The target is the toxin ParE1/3/4 from Alphaproteobacteria.

Target sequence: MKLRYSRGALADLEEIFSYIARDNPRAAARLVERIERVSSLIADQPYIGMVTRNARVRRFPIGNYLIVYEIDVDEVIIQYVRHGARRRPWEGER

Starting nanobody, numbered sequentially along the chain like the target: QVQLQESGGGLVQPGGSLRLSCAASGSTSGISYMGWYRQAPGKQRELVAAILRSGIIYYADSVKGRFTISRDNAKNTVYLQMNSLKPEDTAVYYCTAYISATDIQYWGQGTQVTVSS

Predicted structure:
Amino acid sequence: MKLRYSRGALADLEEIFSYIARDNPRAAARLVERIERVSSLIADQPYIGMVTRNARVRRFPIGNYLIVYEIDVDEVIIQYVRHGARRRPWEGER
Amino acid sequence: QVQLQESGGGLVQPGGSLRLSCAASGSTSGISYMGWYRQAPGKQRELVAAILRSGIIYYADSVKGRFTISRDNAKNTVYLQMNSLKPEDTAVYYCTAYISATDIQYWGQGTQVTVSS
Repeated sequence: MKLRYSRGALADLEEIFSYIARDNPRAAARLVERIERVSSLIADQPYIGMVTRNARVRRFPIGNYLIVYEIDVDEVIIQYVRHGARRRPWEGER
Repeated sequence: QVQLQESGGGLVQPGGSLRLSCAASGSTSGISYMGWYRQAPGKQRELVAAILRSGIIYYADSVKGRFTISRDNAKNTVYLQMNSLKPEDTAVYYCTAYISATDIQYWGQGTQVTVSS
């Protein structure tokens, strides 16, 4: 299938890069490249992700991130890339 | 293995513009990102802008909206268009290229940008 990134997904990738690049630009680049490679794999095998309540939307975990994507007629759309499976930084503030 | 050649620095008045260029040569096929760092006297080197192979672009908050990074893939060249320059932008600007497969960062020799009345 064709692969497309939503505006939101591109903004998420920029934020992920910016967050890590403050201390380690090399690690930031490697992570973004890994997310992009996994997104291409998803376009080749769209149904490997976890199902959601929306029949067209699936999730795929990669490290500490979650790729949220939509399967449309002829394309996979990466909708979001979220830091999701781990304790978020504010959880230690309780 | 990668050589980086910067050009375009100089002296400019506040509010002025400059365009930096960086041409990459040598073993360039594996470059993960190219970008620009700057270092003012007495300060740490900071990442100003970067463009990834995929086209994802990063800007530091201090330059967002004023600086634009772009790339000519045919020439292995990146550009930094710097508009609305301020005295705080005065620094040596270094082109950089990173190859993730070897984990090697390459640096240019730097070009001076001076923003002064």

All structures here were computed rather than measured, so every effect on binding should be read as a prediction.

## Mutant 1: Arg53 to Met

The binder's Arg53, in CDR2, only grazed the target's Glu33. Changing it to Met made no appreciable difference to predicted binding, and the starting design remained the parent sequence. Met53 found no stable contact with the target. An arginine near a glutamate can look important, but this pair probably contributed little.

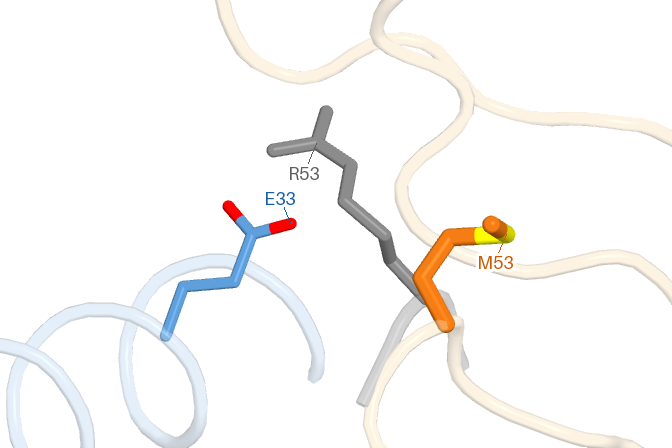
Arg53 to Met near the target's Glu33, with the old side chain in gray, the new one in orange and target residues in blue. Each close-up shows one of several predicted models, with close polar atoms joined by dashes; the discussion ignores those that don't recur across predictions.

## Mutant 2: Gln105 to Glu

In CDR3, the binder's Gln105 made a hydrogen bond to the target's Arg26. The Glu mutant came out ahead in the prediction and became the parent sequence. The hydrogen bond turned into a salt bridge, and the binder's Ile56 gained contact with the target's Phe17. Glu has nearly the shape of Gln, so it likely added a complementary charge without needing more room.

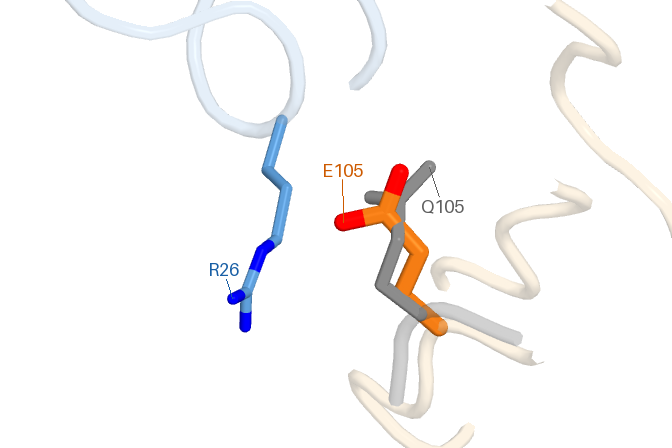
Gln105 to Glu, with the target's Arg26.

## Mutant 3: Tyr33 to Phe

The binder's Tyr33, in CDR1, rested against the target's Pro25 and Ala29. Removing its hydroxyl by mutation to Phe gave a predicted loss, so Tyr stayed. The ring kept both contacts, but the binder's Ile56 lost the target's Phe17, and its Tyr58 lost the target's Ala21. A small shift in how the binder sat may have loosened this neighboring packing.

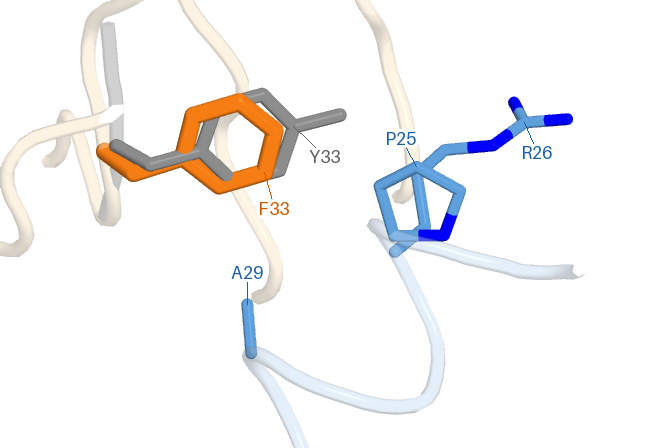
Tyr33 to Phe, with the target's Pro25, Arg26 and Ala29.

## Mutant 4: Leu52 to Phe

Leu52, in the binder's CDR2, lay against two hydrophobic target residues, Phe17 and Val32. With Phe in its place the binder was less likely to bind, by the model, and the mutation was dropped. The ring met the target's Ala29 instead. The binder's Glu105 gained packing against the target's Arg26, but its Ser54 lost a hydrogen bond to the target's Glu36. Phe was probably too bulky for the space Leu had filled.

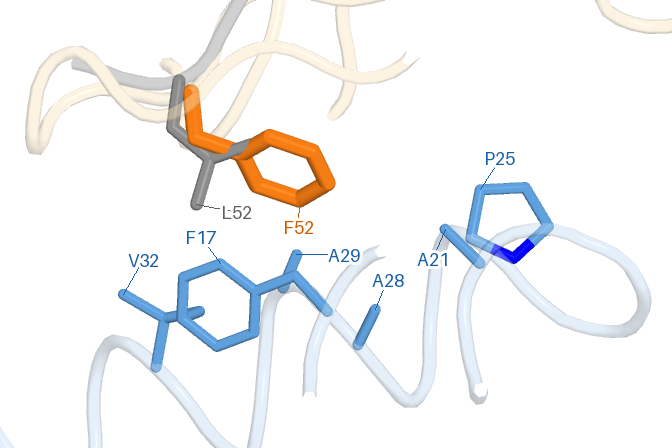
Leu52 to Phe, with the target's Phe17, Ala21, Pro25, Ala28, Ala29 and Val32.

## Mutant 5: Leu52 to Val

The same leucine, spanning the target's Phe17 and Val32, was next shortened to Val. This mutant scored below the parent sequence in the prediction and was set aside. Val52 still touched Phe17 but no longer reached Val32. With both a larger and a smaller hydrophobic residue behind Leu, this site appeared to select for size and shape.

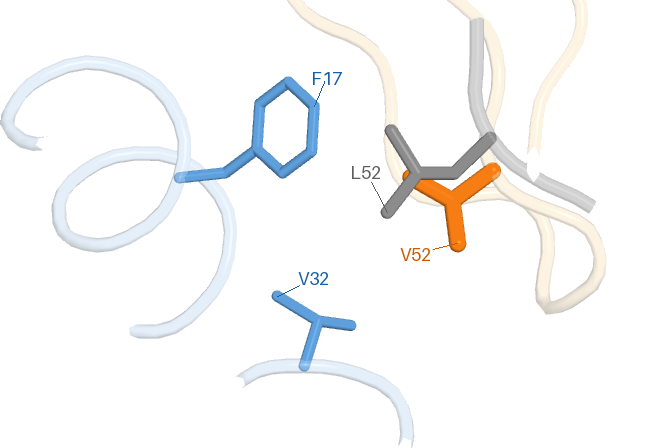
Leu52 to Val, with the target's Phe17 and Val32.

## Mutant 6: Tyr33 to Arg

The binder's Tyr33, whose ring lay on the target's Pro25 and Ala29, was changed to Arg. The predicted loss was large, and Tyr was kept. The model could not place this binder with confidence, so there were no reliable contacts to read. Plausibly, a flexible, charged side chain was a poor substitute for a ring on this nonpolar patch.

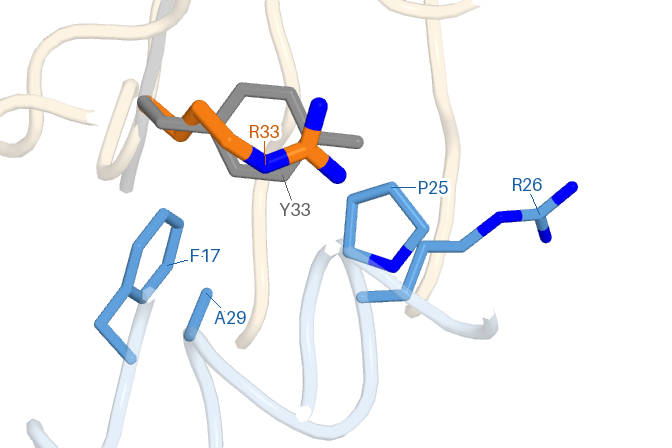
Tyr33 to Arg, laid onto the parent's pose, with the target's Phe17, Pro25, Arg26 and Ala29.

## Mutant 7: Tyr33 to Trp

Trp offered a larger aromatic group where the binder's Tyr33 met the target's Pro25 and Ala29. It came out far behind in the prediction, leaving the parent sequence unchanged. Again the position of the binder was uncertain. Being aromatic was evidently not enough, and the double ring may have been too large to fit.

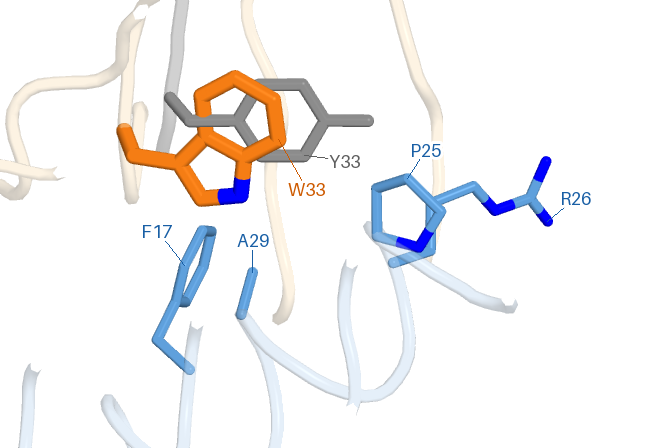
Tyr33 to Trp, with the target's Phe17, Pro25, Arg26 and Ala29.

## Mutant 8: Tyr98 to Arg

In CDR3, the binder's Tyr98 packed against the target's Arg26 and Ala29 and hydrogen-bonded to its Arg30. Mutation to Arg was expected to enhance affinity, and this mutant became the parent sequence.

Arg98 kept the Ala29 contact and formed a salt bridge with the target's Glu33, although it also sat near the positive charges of Arg26 and Arg30. The surroundings rearranged too. The binder's Tyr33 traded the target's Pro25 for Phe17, which the framework residue Leu47 also reached. The binder's Ser32 gained packing against Glu33, while its Ser100 lost a hydrogen bond to that residue. The salt bridge and new packing likely outweighed the repulsion, which the binder's acidic Asp103 and Glu105 may have softened.

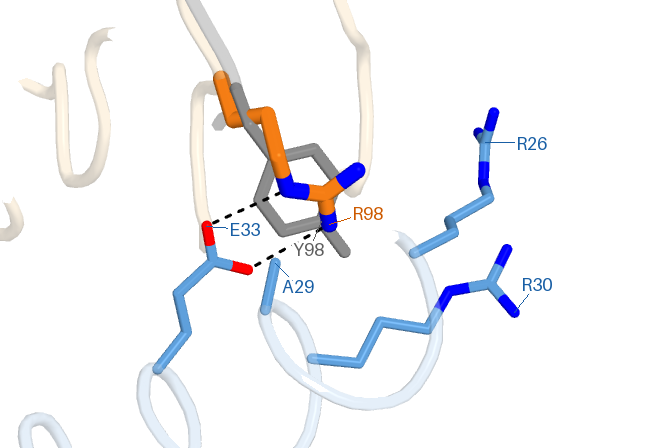
Tyr98 to Arg, with the old binder laid onto the new pose and the target's Arg26, Ala29, Arg30 and Glu33 drawn.

## Mutant 9: Ile57 to Ala

The binder's Ile57, in CDR2, did no more than brush the target's Glu14. Trimming it to Ala made the binder much less likely to bind, by the model, and Ile was retained. No dependable pose emerged. So faint a contact could not explain the result, but Ile57 may have supported the loop that presented its neighbors, Ile56 and Tyr58.

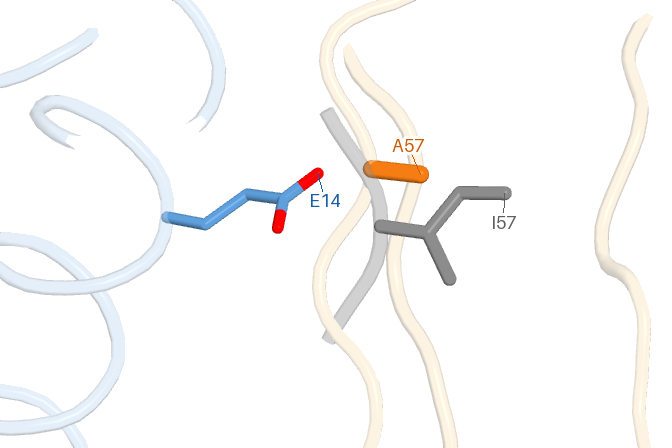
Ile57 to Ala, with the target's Glu14.

## Mutant 10: Asp103 to Gly

Asp103, in the binder's CDR3, packed against the target's Arg30 and formed a salt bridge with it, while lying near the like-charged Glu33. Replacing it with Gly brought a large predicted loss and was not carried forward. Gly103 made no lasting contact. The binder's Glu105 gained packing on the target's Arg26, but Ser54, Ile56 and Ser100 lost contacts with the target's Tyr5, Val32 and Arg37, respectively. The missing charge was a likely cause, though glycine could also have made the loop more flexible.

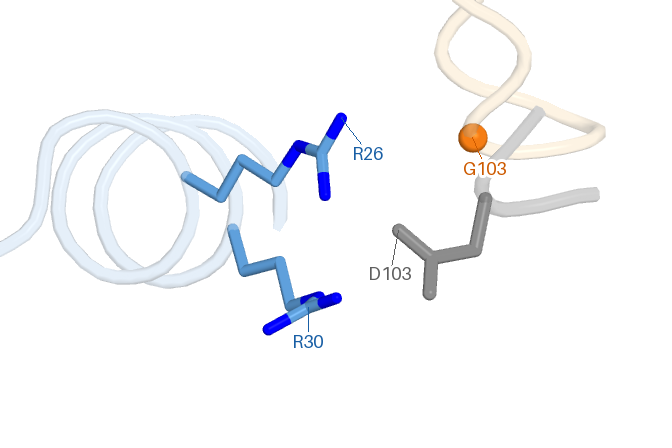
Asp103 to Gly, with the target's Arg26 and Arg30.

## Mutant 11: Tyr33 to Asn

The binder's Tyr33, now resting on the target's Phe17 and Ala29, was mutated to Asn. The change was expected to reduce affinity, so the parent sequence stood. Asn33 only skimmed the target's Ala29 and Glu33. The binder's Ile56 also lost the target's Val32, and its Ser100 lost the hydrogen bond to the target's Arg37. A small polar side chain probably could not cover the hydrophobic surface as the ring had.

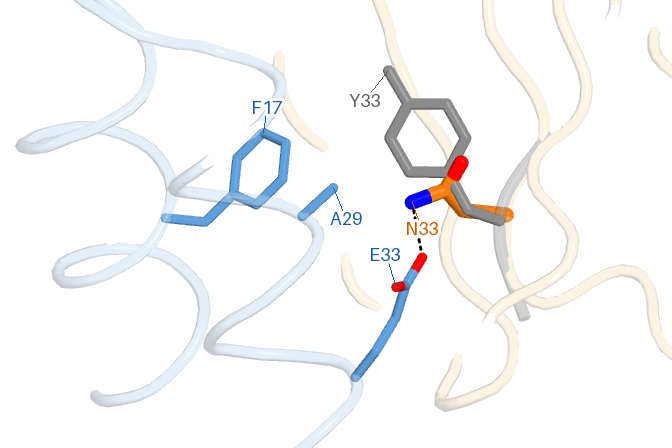
Tyr33 to Asn, with the target's Phe17, Ala29 and Glu33.

## Mutant 12: Asp103 to Gln

The binder's Asp103, salt-bridged to the target's Arg30, was exchanged for the longer, neutral Gln. This mutant scored far below the parent sequence in the prediction and was discarded. Gln103 still lay against Arg30, but without the salt bridge. The binder's Arg98 and Glu105 gained packing on the target's Glu33 and Arg26, while Ser54 lost its Tyr5 contact and a backbone hydrogen bond with Glu36, and Ile56 lost the target's Leu10. Gly and Gln both removed the negative charge, which suggested that the charge itself mattered.

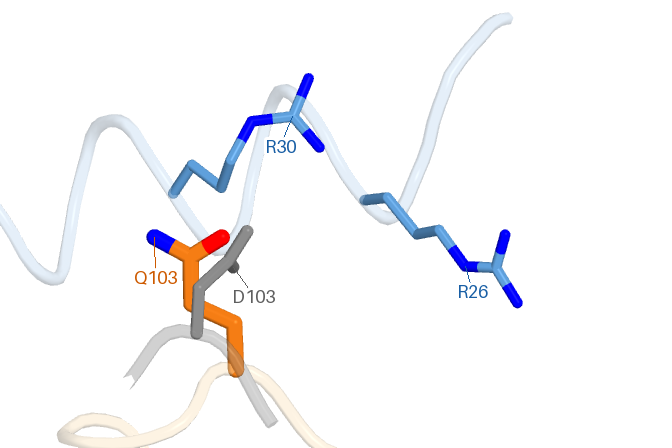
Asp103 to Gln, with the target's Arg26 and Arg30.

## Mutant 13: Ile56 to Phe

In CDR2, the binder's Ile56 nestled among the target's Leu10, Leu13, Glu14 and Val32. The Phe mutant came out behind in the prediction, and Ile stayed. The ring kept Leu13 and Glu14 and reached Phe17, but gave up Leu10 and Val32. The binder's Leu52 lost Phe17, and its Tyr58 lost the target's Ala21. New contacts, from the binder's Tyr37 to Pro25, Leu52 to Glu36 and Lys64 to Glu14 (a salt bridge), did not compensate. The ring likely disturbed a cluster that fitted the branched Ile better.

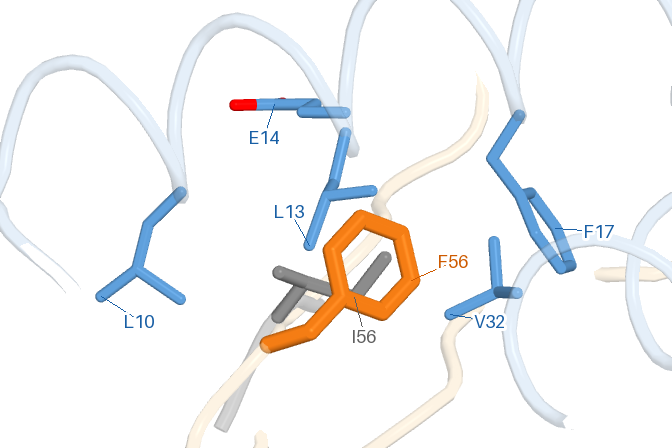
Ile56 to Phe, with the target's Leu10, Leu13, Glu14, Phe17 and Val32.

## Mutant 14: Tyr33 to Phe

This mutation was repeated in a parent sequence carrying Arg98, where the binder's Tyr33 touched the target's Phe17 and Ala29. The result was a predicted gain, and the mutant became the parent sequence. Phe33 kept both partners, so the contacts alone did not explain it. Perhaps the hydroxyl had become a burden once the ring lay against Phe17 rather than Pro25. Arg98 was the only sequence difference from mutant 3, showing how one mutation can reverse the predicted effect of another.

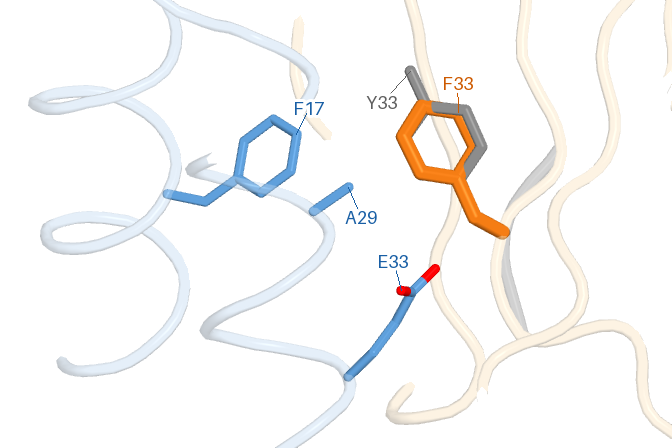
Tyr33 to Phe, with the target's Phe17, Ala29 and Glu33.

## Mutant 15: Ile57 to Ala

The binder's Ile57, still only at the fringe of the target's Glu14, was changed to Ala in the new parent sequence. Affinity was expected to fall sharply, and the mutation was not kept. Ala57 grazed Glu14 just as Ile had, but the binder's Ser54 lost its packing against the target's Tyr5 and Glu36, along with the backbone hydrogen bond to Glu36. These losses fitted the idea that Ile57 held CDR2 in shape.

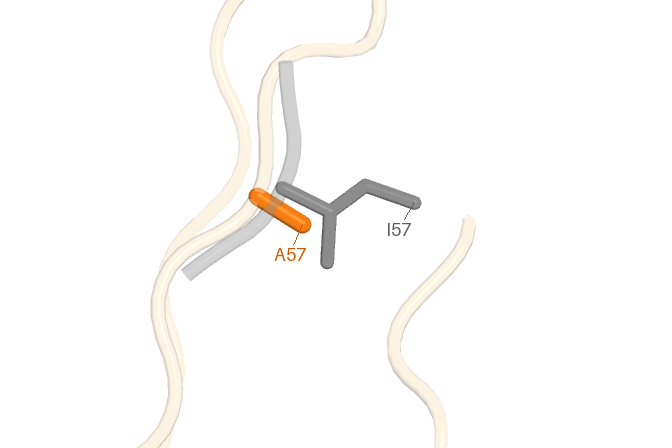
Ile57 to Ala, with no target residue close enough to be drawn.

## Mutant 16: Ser100 to Lys

Ser100, in the binder's CDR3, sat against the target's Glu33 and hydrogen-bonded to its Arg37. With Lys there, the binder came out far behind in the prediction, so Ser remained. Lys100 touched Glu33 without forming a salt bridge, and the bond to Arg37 disappeared. The binder's Tyr37 gained the target's Pro25, but Ser54 lost Tyr5 and the backbone bond with Glu36, and Ile56 lost Phe17. A long, positive side chain was probably unwelcome so near the target's Arg37.

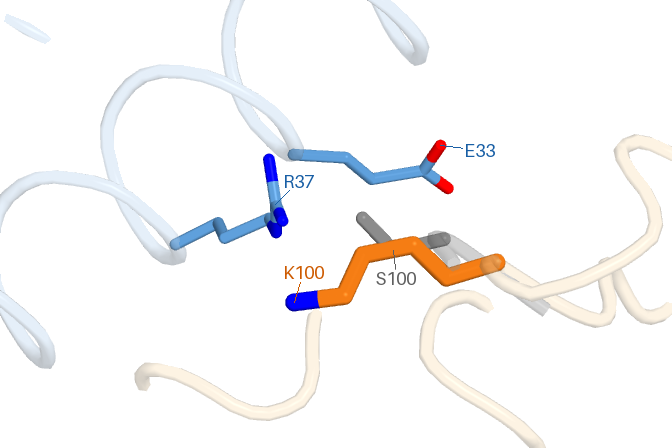
Ser100 to Lys, with the target's Glu33 and Arg37.

## Mutant 17: Ile99 to Asn

The binder's Ile99, also in CDR3, had no consistent contact with the target. Its Asn mutant was less likely to bind, by the model, and was passed over. Asn99 had no steady partner either, so contacts offered no explanation. Ile99 may have helped position the adjacent Arg98 and Ser100.

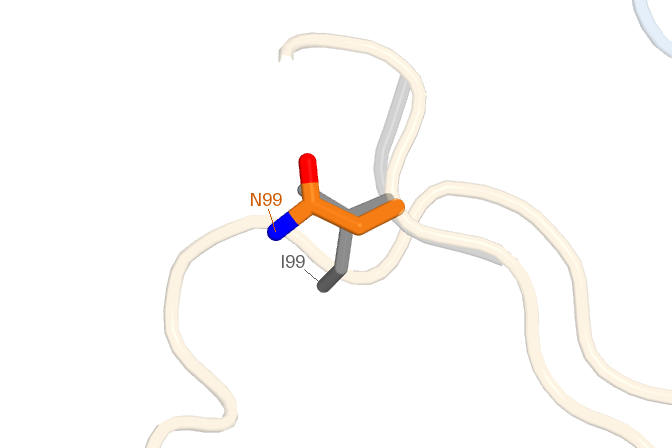
Ile99 to Asn, with no target residue near enough to be drawn.

## Mutant 18: Thr102 to Ile

Thr102, another CDR3 residue of the binder without a stable target contact, was changed to Ile. The mutant came out about level in the prediction, and the parent sequence was kept. Ile102 likewise stayed clear of the target. The binder's Asp103 lost a salt bridge with the target's Arg26 but also moved away from the like-charged Glu33, and these effects may have canceled.

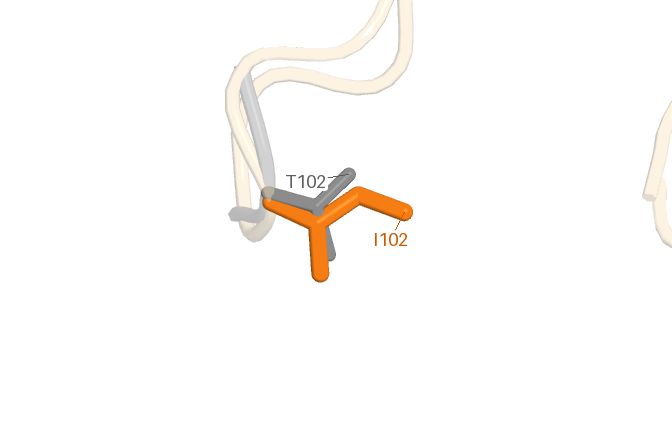
Thr102 to Ile, with no target residue close enough to be shown.

## What the predictions favor

The best design was mutant 14, which carried Gln105 to Glu, Tyr98 to Arg and Tyr33 to Phe. It came out far ahead of the starting design in the prediction, with a confidently modeled interface.

Final sequence: QVQLQESGGGLVQPGGSLRLSCAASGSTSGISFMGWYRQAPGKQRELVAAILRSGIIYYADSVKGRFTISRDNAKNTVYLQMNSLKPEDTAVYYCTARISATDIEYWGQGTQVTVSS

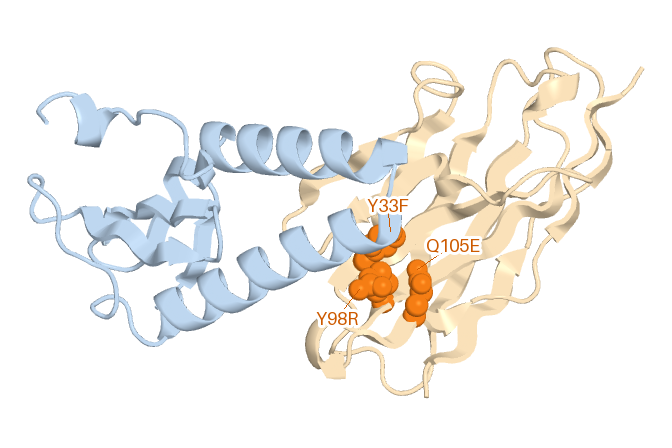
The final complex, with the target in pale blue, the binder in pale orange and the side chains that differ from the start as orange spheres.

The predictions favored closely fitted hydrophobic side chains against the target's helical surface around Leu10, Leu13, Phe17, Ala29 and Val32. The binder's Phe33, Leu47, Leu52, Ile56 and Tyr58 all converged on Phe17. Leu was preferred at 52 and Ile at 56. Position 33 called for a single aromatic ring, with Phe ahead of Tyr only once Arg98 was present.

The target's charged residues were best met by precisely placed partners: Asp103 for Arg26 and Arg30, and Arg98 for Glu33. Glu was favored over Gln at 105, although its salt bridge with Arg26 was not among the final contacts. Small polar residues completed the interface, with the binder's Ser32, Ser54 and Ser100 hydrogen-bonding to the target's Glu33, Glu36 and Arg37, respectively.

The predictions argued against extra bulk at binder positions 33, 52 and 56, Val at 52, Arg or Asn at 33, Lys at 100 and loss of the charge at 103. They also favored keeping Ile57 and Ile99, which scarcely met the target but may have supported the loops that did. Positions 53 and 102 each tolerated the one substitution tried.